Interviewer: The target is the sporulation protein YabP from an Oscillospiraceae bacterium, possibly just one domain: MDGGVFMQNNSIAAPQNIVMENRKNLRVSGVKDIDSFTETRIVLSTIMGELVIRGEDLHVTALDAETGDFSMTGNISSCVYSRKSVMDGPIKKLFR

The starting binder is a nanobody, numbered sequentially along its chain: EVQLVESGGGLVQAGGSLRLSCVASGITLSNGEQAWYRQPPGNERDWVATIVVSRTRYADSVKGRFTVSRDNAKNTLYLQMNSLEPEDTATYYCWDYANKIWGQGTLVTVSS

Backbone model:
């Protein structure tokens, strides 16, 4: 048994980071894929659930498939985790 | 020194096909967002297609007829245009959103 099982590096167990500068630039770590994109809405699949970005003139500058580092530009109005990503299944009827 | 160069335009009869190329130099196109736009004579530049990583979006007027793709090894963006119509006549431009640069354009003329 190697020590890798109990080694908690910041990249494996690291929290997701979201960095927004001037509401014009956004970087997100832990992104798995871009589920959809338009100039007003970008939806990301991430290690912490679905992240929905809304705004105007939104464009993706990069997604590094190996690191999961995502960057974009635009006029950003909101950056919100989707409610349904946590409570999918039989019990979601209990939450409105 | 940084530029996008389109090629592959020309005269084609309605119903025909063309493939446009956009070769980048001084930058790497990789997994960012690139798009094709077109400018019909006397009109504004219209969005045609976008590629981000492997996902693509198309204007309604070209869906099912045009395909955008990227070859990262050749640093080249492509637009395959099938079933061409006279309304597709325009100068076609490629655009890279990360670096905010346009190509010089390539003229496509579709005759009836």

How does it sit?

Designer: It lies against the target's strands, with CDR2 mainly over the stretch from Asp33 to Thr38, and CDR1 and CDR3 along His59 to Leu63. All structures and binding effects here are computed and await experimental confirmation.

Interviewer: One mutant changes Asn31 to Gly in CDR1 and Arg55 to Lys in CDR2. Asn31 grazes target Ala62 and Leu63. Arg55 salt-bridges target Asp33, hydrogen-bonds to the Ile34 and Asp35 backbone, and packs against those two and Phe37.

Designer: The pair is predicted to strengthen binding and becomes the working design. Gly31 gains a backbone hydrogen bond with target Leu63, which may help. Lys55 keeps the salt bridge and packing without arginine's hydrogen bonds to the backbone, and binder Glu33 loses its backbone-to-backbone bond with target Val60. Neither mutation can be credited alone.

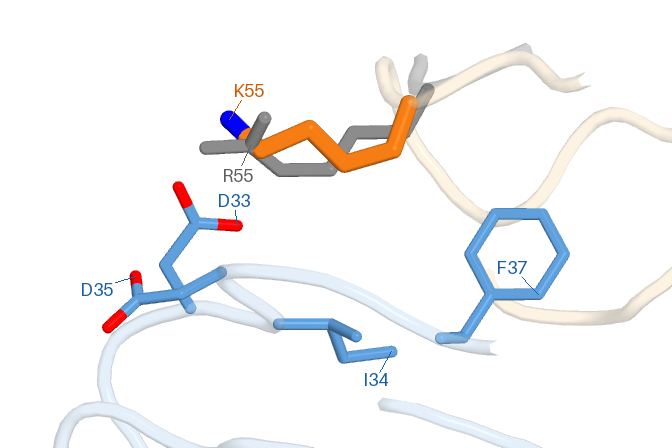
Arg55 to Lys, old side chain gray and new orange, with target Asp33, Ile34, Asp35 and Phe37 in blue. Here and below, any dashes link polar atoms that lie close in one sampled model; the description keeps to bonds found in a majority of the models.

Interviewer: What about Val52 to Ile in CDR2? Valine rests against target Phe37 and Val60.

Designer: Predicted binding weakens sharply, with no reliable pose. That leaves no contacts to explain why one extra carbon costs so much.

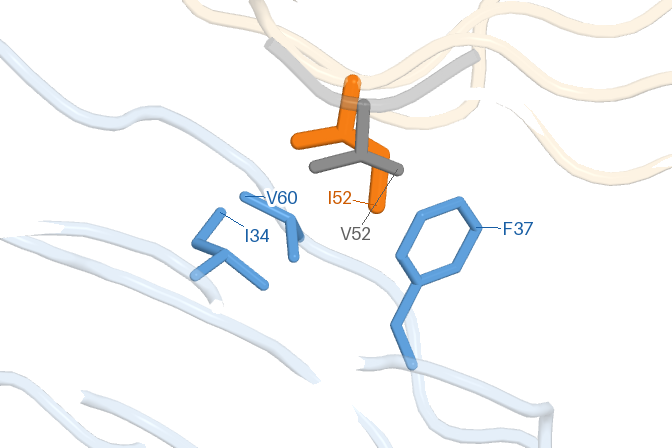
Val52 to Ile beside target Ile34, Phe37 and Val60.

Interviewer: And Val52 to Ile with Ser30 to Lys, at a CDR1 position without steady target contact?

Designer: This is predicted to weaken binding. Ile52 touches the same residues as valine, Lys30 finds no partner, and binder Glu33 regains its backbone bond with target Val60. Those contacts don't explain the loss.

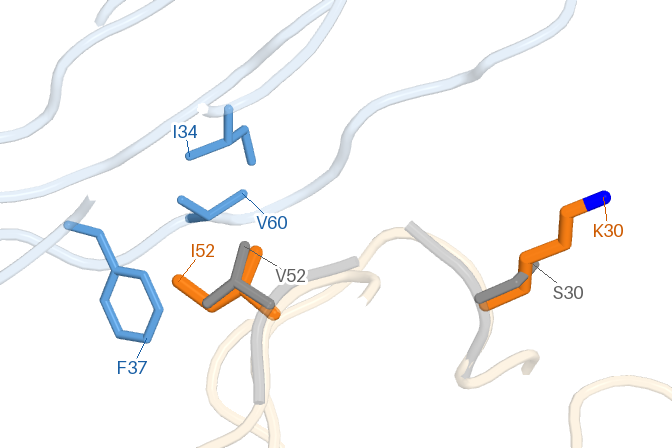
Val52 to Ile and Ser30 to Lys, with target Ile34, Phe37 and Val60.

Interviewer: Suppose Val52 to Met comes with Ala98 to Asn. Ala98, in CDR3, sits against target Thr61.

Designer: The mutant is predicted to weaken binding greatly, and its placement is uncertain. Either larger side chain might disturb the fit.

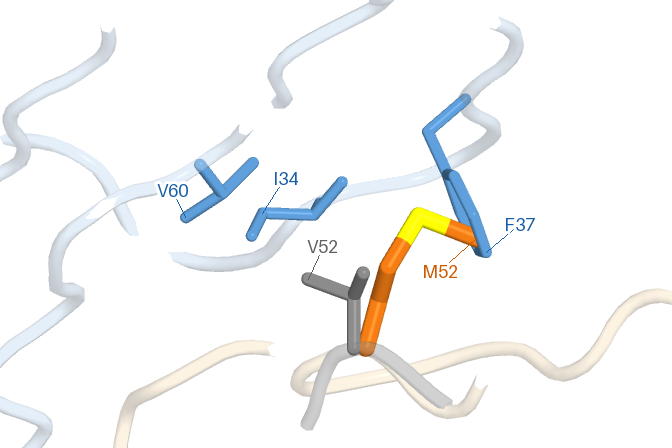
Val52 to Met, overlaid on the earlier pose, with target Ile34, Phe37 and Val60.

Interviewer: How about Arg57 to Gln with Tyr97 to Phe? Arg57, in CDR2, packs against target Phe37 and Thr38, and Tyr97, in CDR3, against His59.

Designer: Weaker binding is predicted. Gln57 hydrogen-bonds to the target's Phe37 backbone but loses Thr38, Phe97 still meets His59, and binder Val53 picks up target Ile34. Arginine's reach or tyrosine's hydroxyl may be missed.

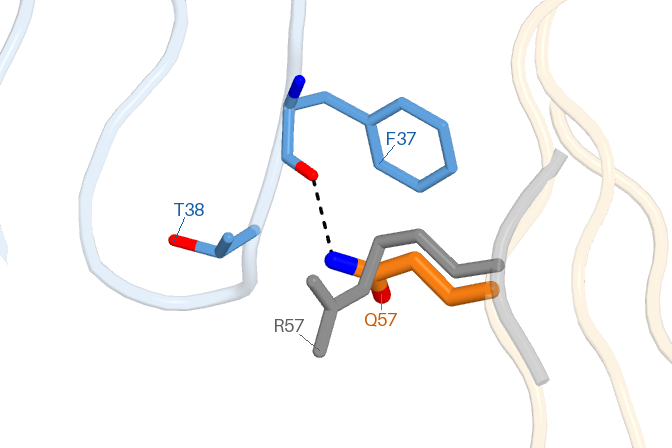
Arg57 to Gln beside target Phe37 and Thr38.

Interviewer: Take Gly31 to Ala, Gly32 to Lys, Glu33 to Ile and Lys55 to Ser, with their Leu63 bond at 31 and salt bridge at 55. Gly32 skims target Val60 to Ala62. Glu33 packs against target His59 and Val60, hydrogen-bonding to the histidine and the valine's backbone.

Designer: Together they are predicted to weaken binding severely, leaving no dependable pose. Isoleucine cannot make glutamate's side-chain hydrogen bonds, and serine cannot form a salt bridge, though the blame can't be apportioned.

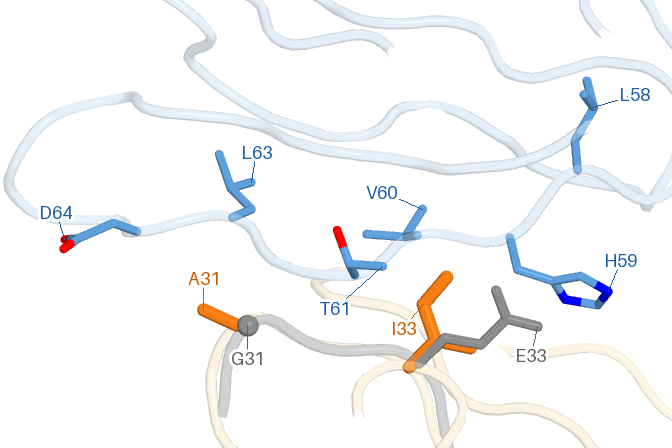
Glu33 to Ile and Gly31 to Ala, overlaid on the earlier pose, with target His59, Val60 and Leu63.

Interviewer: What does Tyr97 to Trp do alone, against target His59?

Designer: It is predicted to strengthen binding, and joins the working design. The partner is still His59, so the broader ring probably covers it better.

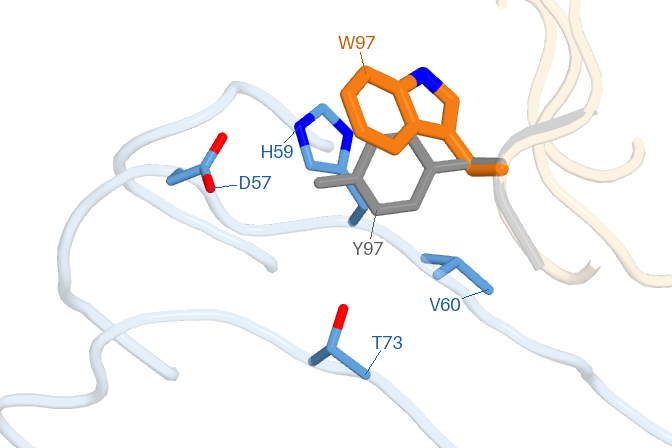
Tyr97 to Trp beside target Asp57, His59 and Val60.

Interviewer: With Trp97 present, how does Val52 to Ile fare against target Phe37 and Val60?

Designer: The prediction is that it weakens binding. Isoleucine keeps both partners and adds none, so the contacts give no clear reason.

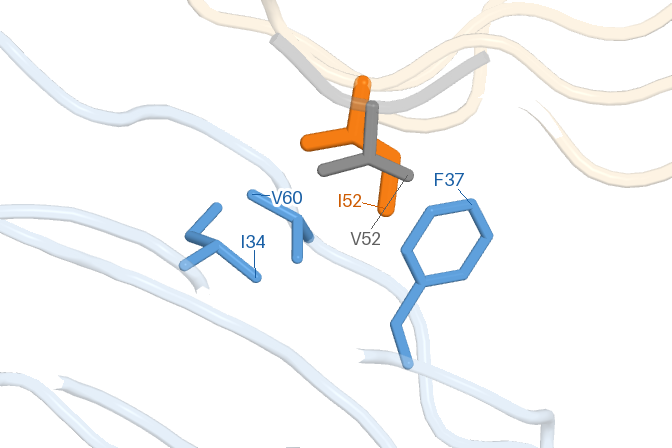
Val52 to Ile with target Ile34, Phe37 and Val60.

Interviewer: And Gly32 to Asp, where CDR1 brushes target Val60, Thr61 and Ala62?

Designer: This is predicted to weaken binding drastically, and no trustworthy pose emerges. A charged side chain may fit poorly so near the strand, or the loop may need glycine's flexibility.

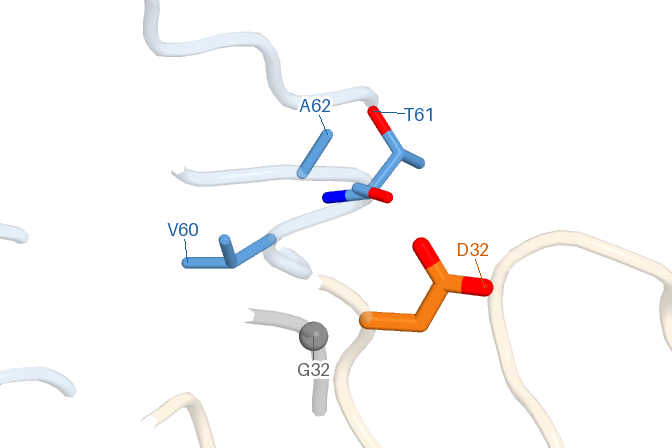
Gly32 to Asp beside target Val60, Thr61 and Ala62.

Interviewer: Consider Val52 to Ile with Val53 to Gln. Val53, also in CDR2, leans on target Leu63.

Designer: Binding is predicted to weaken. Both keep their partners, but Gln53 makes no hydrogen bond here, so its polar amide may go unrewarded.

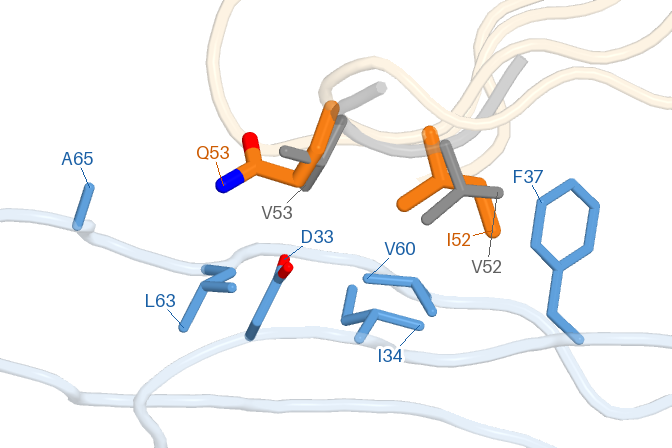
Val52 to Ile and Val53 to Gln, with target Phe37, Val60 and Leu63.

Interviewer: What of Gly32 to Arg, Arg57 to Asn, Trp97 to Phe and Ala98 to Ser? The old residues lie by the target's Val60 to Ala62, Phe37 and Thr38, His59, and Thr61, respectively.

Designer: The set is predicted to weaken binding considerably. Arg32 touches target Ala62, Asn57 bonds to the Phe37 backbone but loses Thr38, and Phe97 and Ser98 keep their partners. Losing the glycine and shrinking the ring are plausible causes.

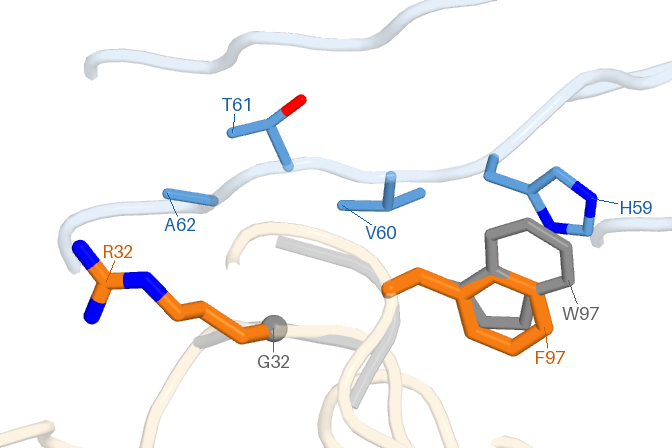
Trp97 to Phe and Gly32 to Arg, with target His59 to Ala62.

Interviewer: And Glu33 to Gly, where the binder hydrogen-bonds to target His59 and Val60?

Designer: Predicted binding weakens steeply, without a convincing pose. Glycine has no side chain for packing or hydrogen bonding, which suggests glutamate is an anchor.

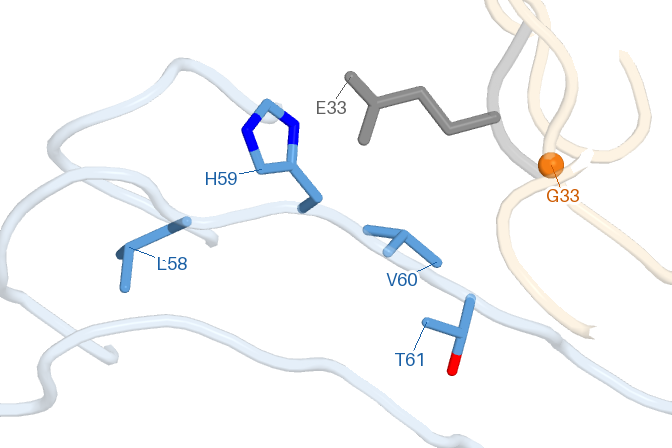
Glu33 to Gly beside target His59 and Val60.

Interviewer: How about Gly31 to Pro, at the backbone bond with target Leu63?

Designer: Proline is predicted to weaken binding. The bond survives and contact with target Ala62 appears, so the cost may lie in the ring constraining the loop.

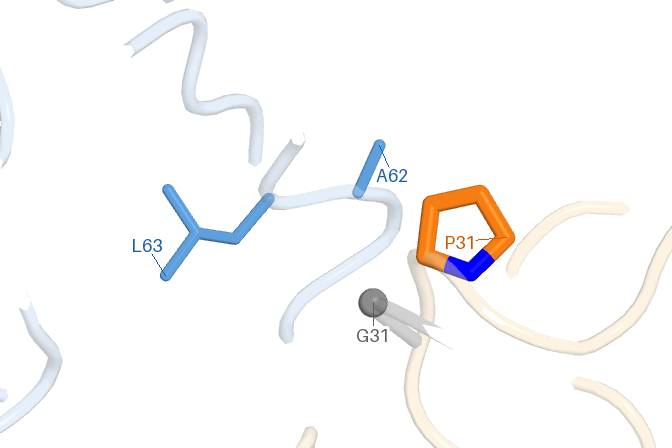
Gly31 to Pro beside target Ala62 and Leu63.

Interviewer: Now combine Ser30 to Lys, Gly31 to Asn, Val52 to Ile and Val53 to Gln. Ser30 has no steady partner, Gly31 and Val53 meet target Leu63, and Val52 meets Phe37 and Val60.

Designer: The combination is predicted to strengthen binding, and all four enter the working design. Asn31 keeps the backbone bond and packs against target Leu63 and Asp64. Ile52 adds target Ile34, Gln53 hydrogen-bonds to the Leu63 backbone, and binder Arg57 bonds to the Phe37 backbone. Lys30 remains unpartnered. Since Ile52 and Gln53 lose ground without the CDR1 mutations, the two loops may be adjusting together.

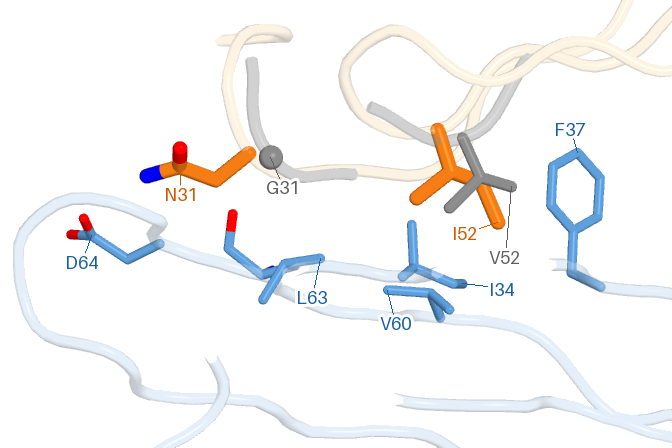
Gly31 to Asn and Val52 to Ile, with target Ile34, Phe37, Val60, Leu63 and Asp64.

Interviewer: What about Trp97 to Arg? The tryptophan now hydrogen-bonds to target His59 as well as packing against it.

Designer: Arginine is predicted to weaken binding greatly, and the pose becomes uncertain. A flexible, charged chain is probably a poor substitute for a broad ring.

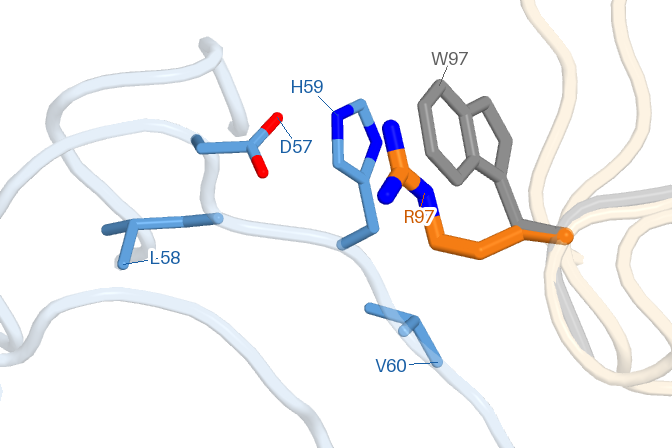
Trp97 to Arg, overlaid on the earlier pose, with target Asp57 to Val60.

Interviewer: And Lys55 to Leu with Arg57 to Leu? Lys55 salt-bridges target Asp33 and bonds to the Ile34 backbone, while Arg57 bonds to the Phe37 backbone and touches Thr38.

Designer: Much weaker binding is predicted, with no settled placement. Leucine side chains offer neither charge nor hydrogen bonds, which this acidic stretch appears to want.

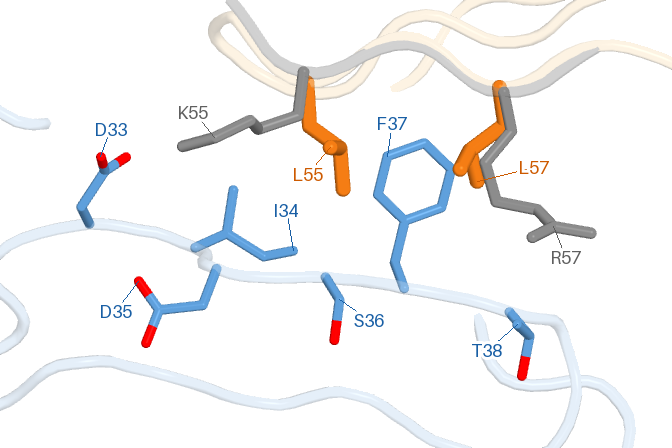
Lys55 to Leu and Arg57 to Leu, overlaid on the earlier pose, with target Asp33 to Thr38.

Interviewer: Take Ile52 to Thr with Arg57 to Ala. Ile52 covers target Ile34, Phe37 and Val60, and Arg57 spans Phe37 and Thr38.

Designer: These are predicted to weaken binding sharply, and no firm pose remains. Both shrink side chains around target Phe37, and threonine brings a hydroxyl to a greasy patch, so either could be responsible.

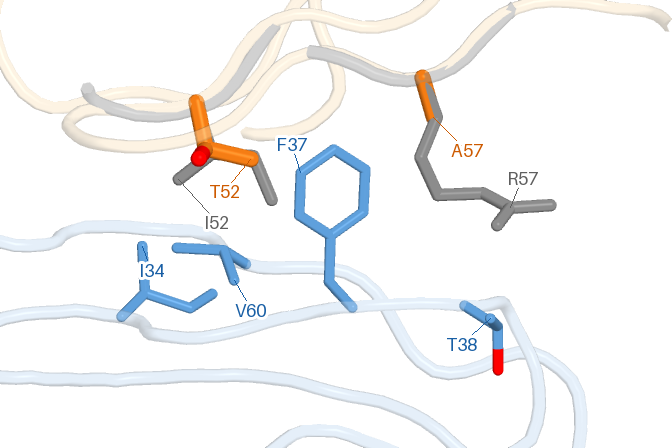
Ile52 to Thr and Arg57 to Ala, overlaid on the earlier pose, with target Ile34, Phe37, Thr38 and Val60.

Interviewer: How about Gln53 to Glu with Trp97 to Leu? They hydrogen-bond to the target's Leu63 backbone and His59, respectively.

Designer: The pair is predicted to weaken binding heavily, with no credible pose. Glutamate lacks glutamine's hydrogen-bond donor and brings negative charge to an acidic region, while leucine gives up the ring. Both could contribute.

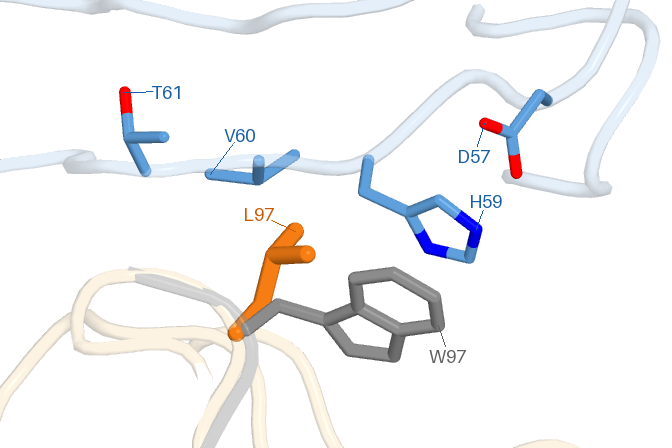
Trp97 to Leu, overlaid on the earlier pose, with target Asp57, His59, Val60 and Thr61.

Interviewer: Which design comes out best?

Designer: The working design with Lys30, Ile52, Gln53, Lys55 and Trp97, and Asn31 restored. Its modelled interface is confident, and it is predicted to bind far more strongly than the start.

Its sequence is: EVQLVESGGGLVQAGGSLRLSCVASGITLKNGEQAWYRQPPGNERDWVATIIQSKTRYADSVKGRFTVSRDNAKNTLYLQMNSLEPEDTATYYCWDWANKIWGQGTLVTVSS

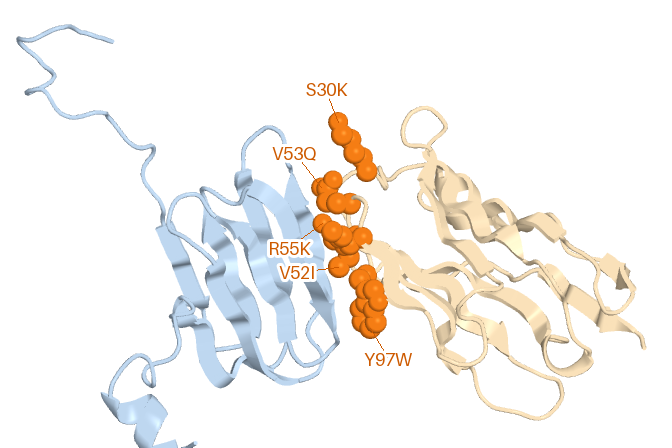
The final complex, target pale blue and binder pale orange, with side chains that differ from the start as orange spheres.

Interviewer: What does this target want from a binder?

Designer: Along the target's His59 to Leu63 strand, the predictions favor glutamate at binder position 33, tryptophan at 97 and glycine at 32, with a backbone bond from 31 to Leu63. Alanine stays at 98, though it never varies alone.

Around target Phe37, they favor a branched hydrophobic residue at 52, flanked by long, positive side chains: lysine at 55 for target Asp33, and arginine at 57 for Phe37 and Thr38. Ile52 and Gln53 are favored only in company with Lys30 and Asn31.

They disfavor proline at 31, charge at 32, removing the glutamate at 33, losing the ring at 97, and replacing both positive residues at 55 and 57 with hydrophobic ones.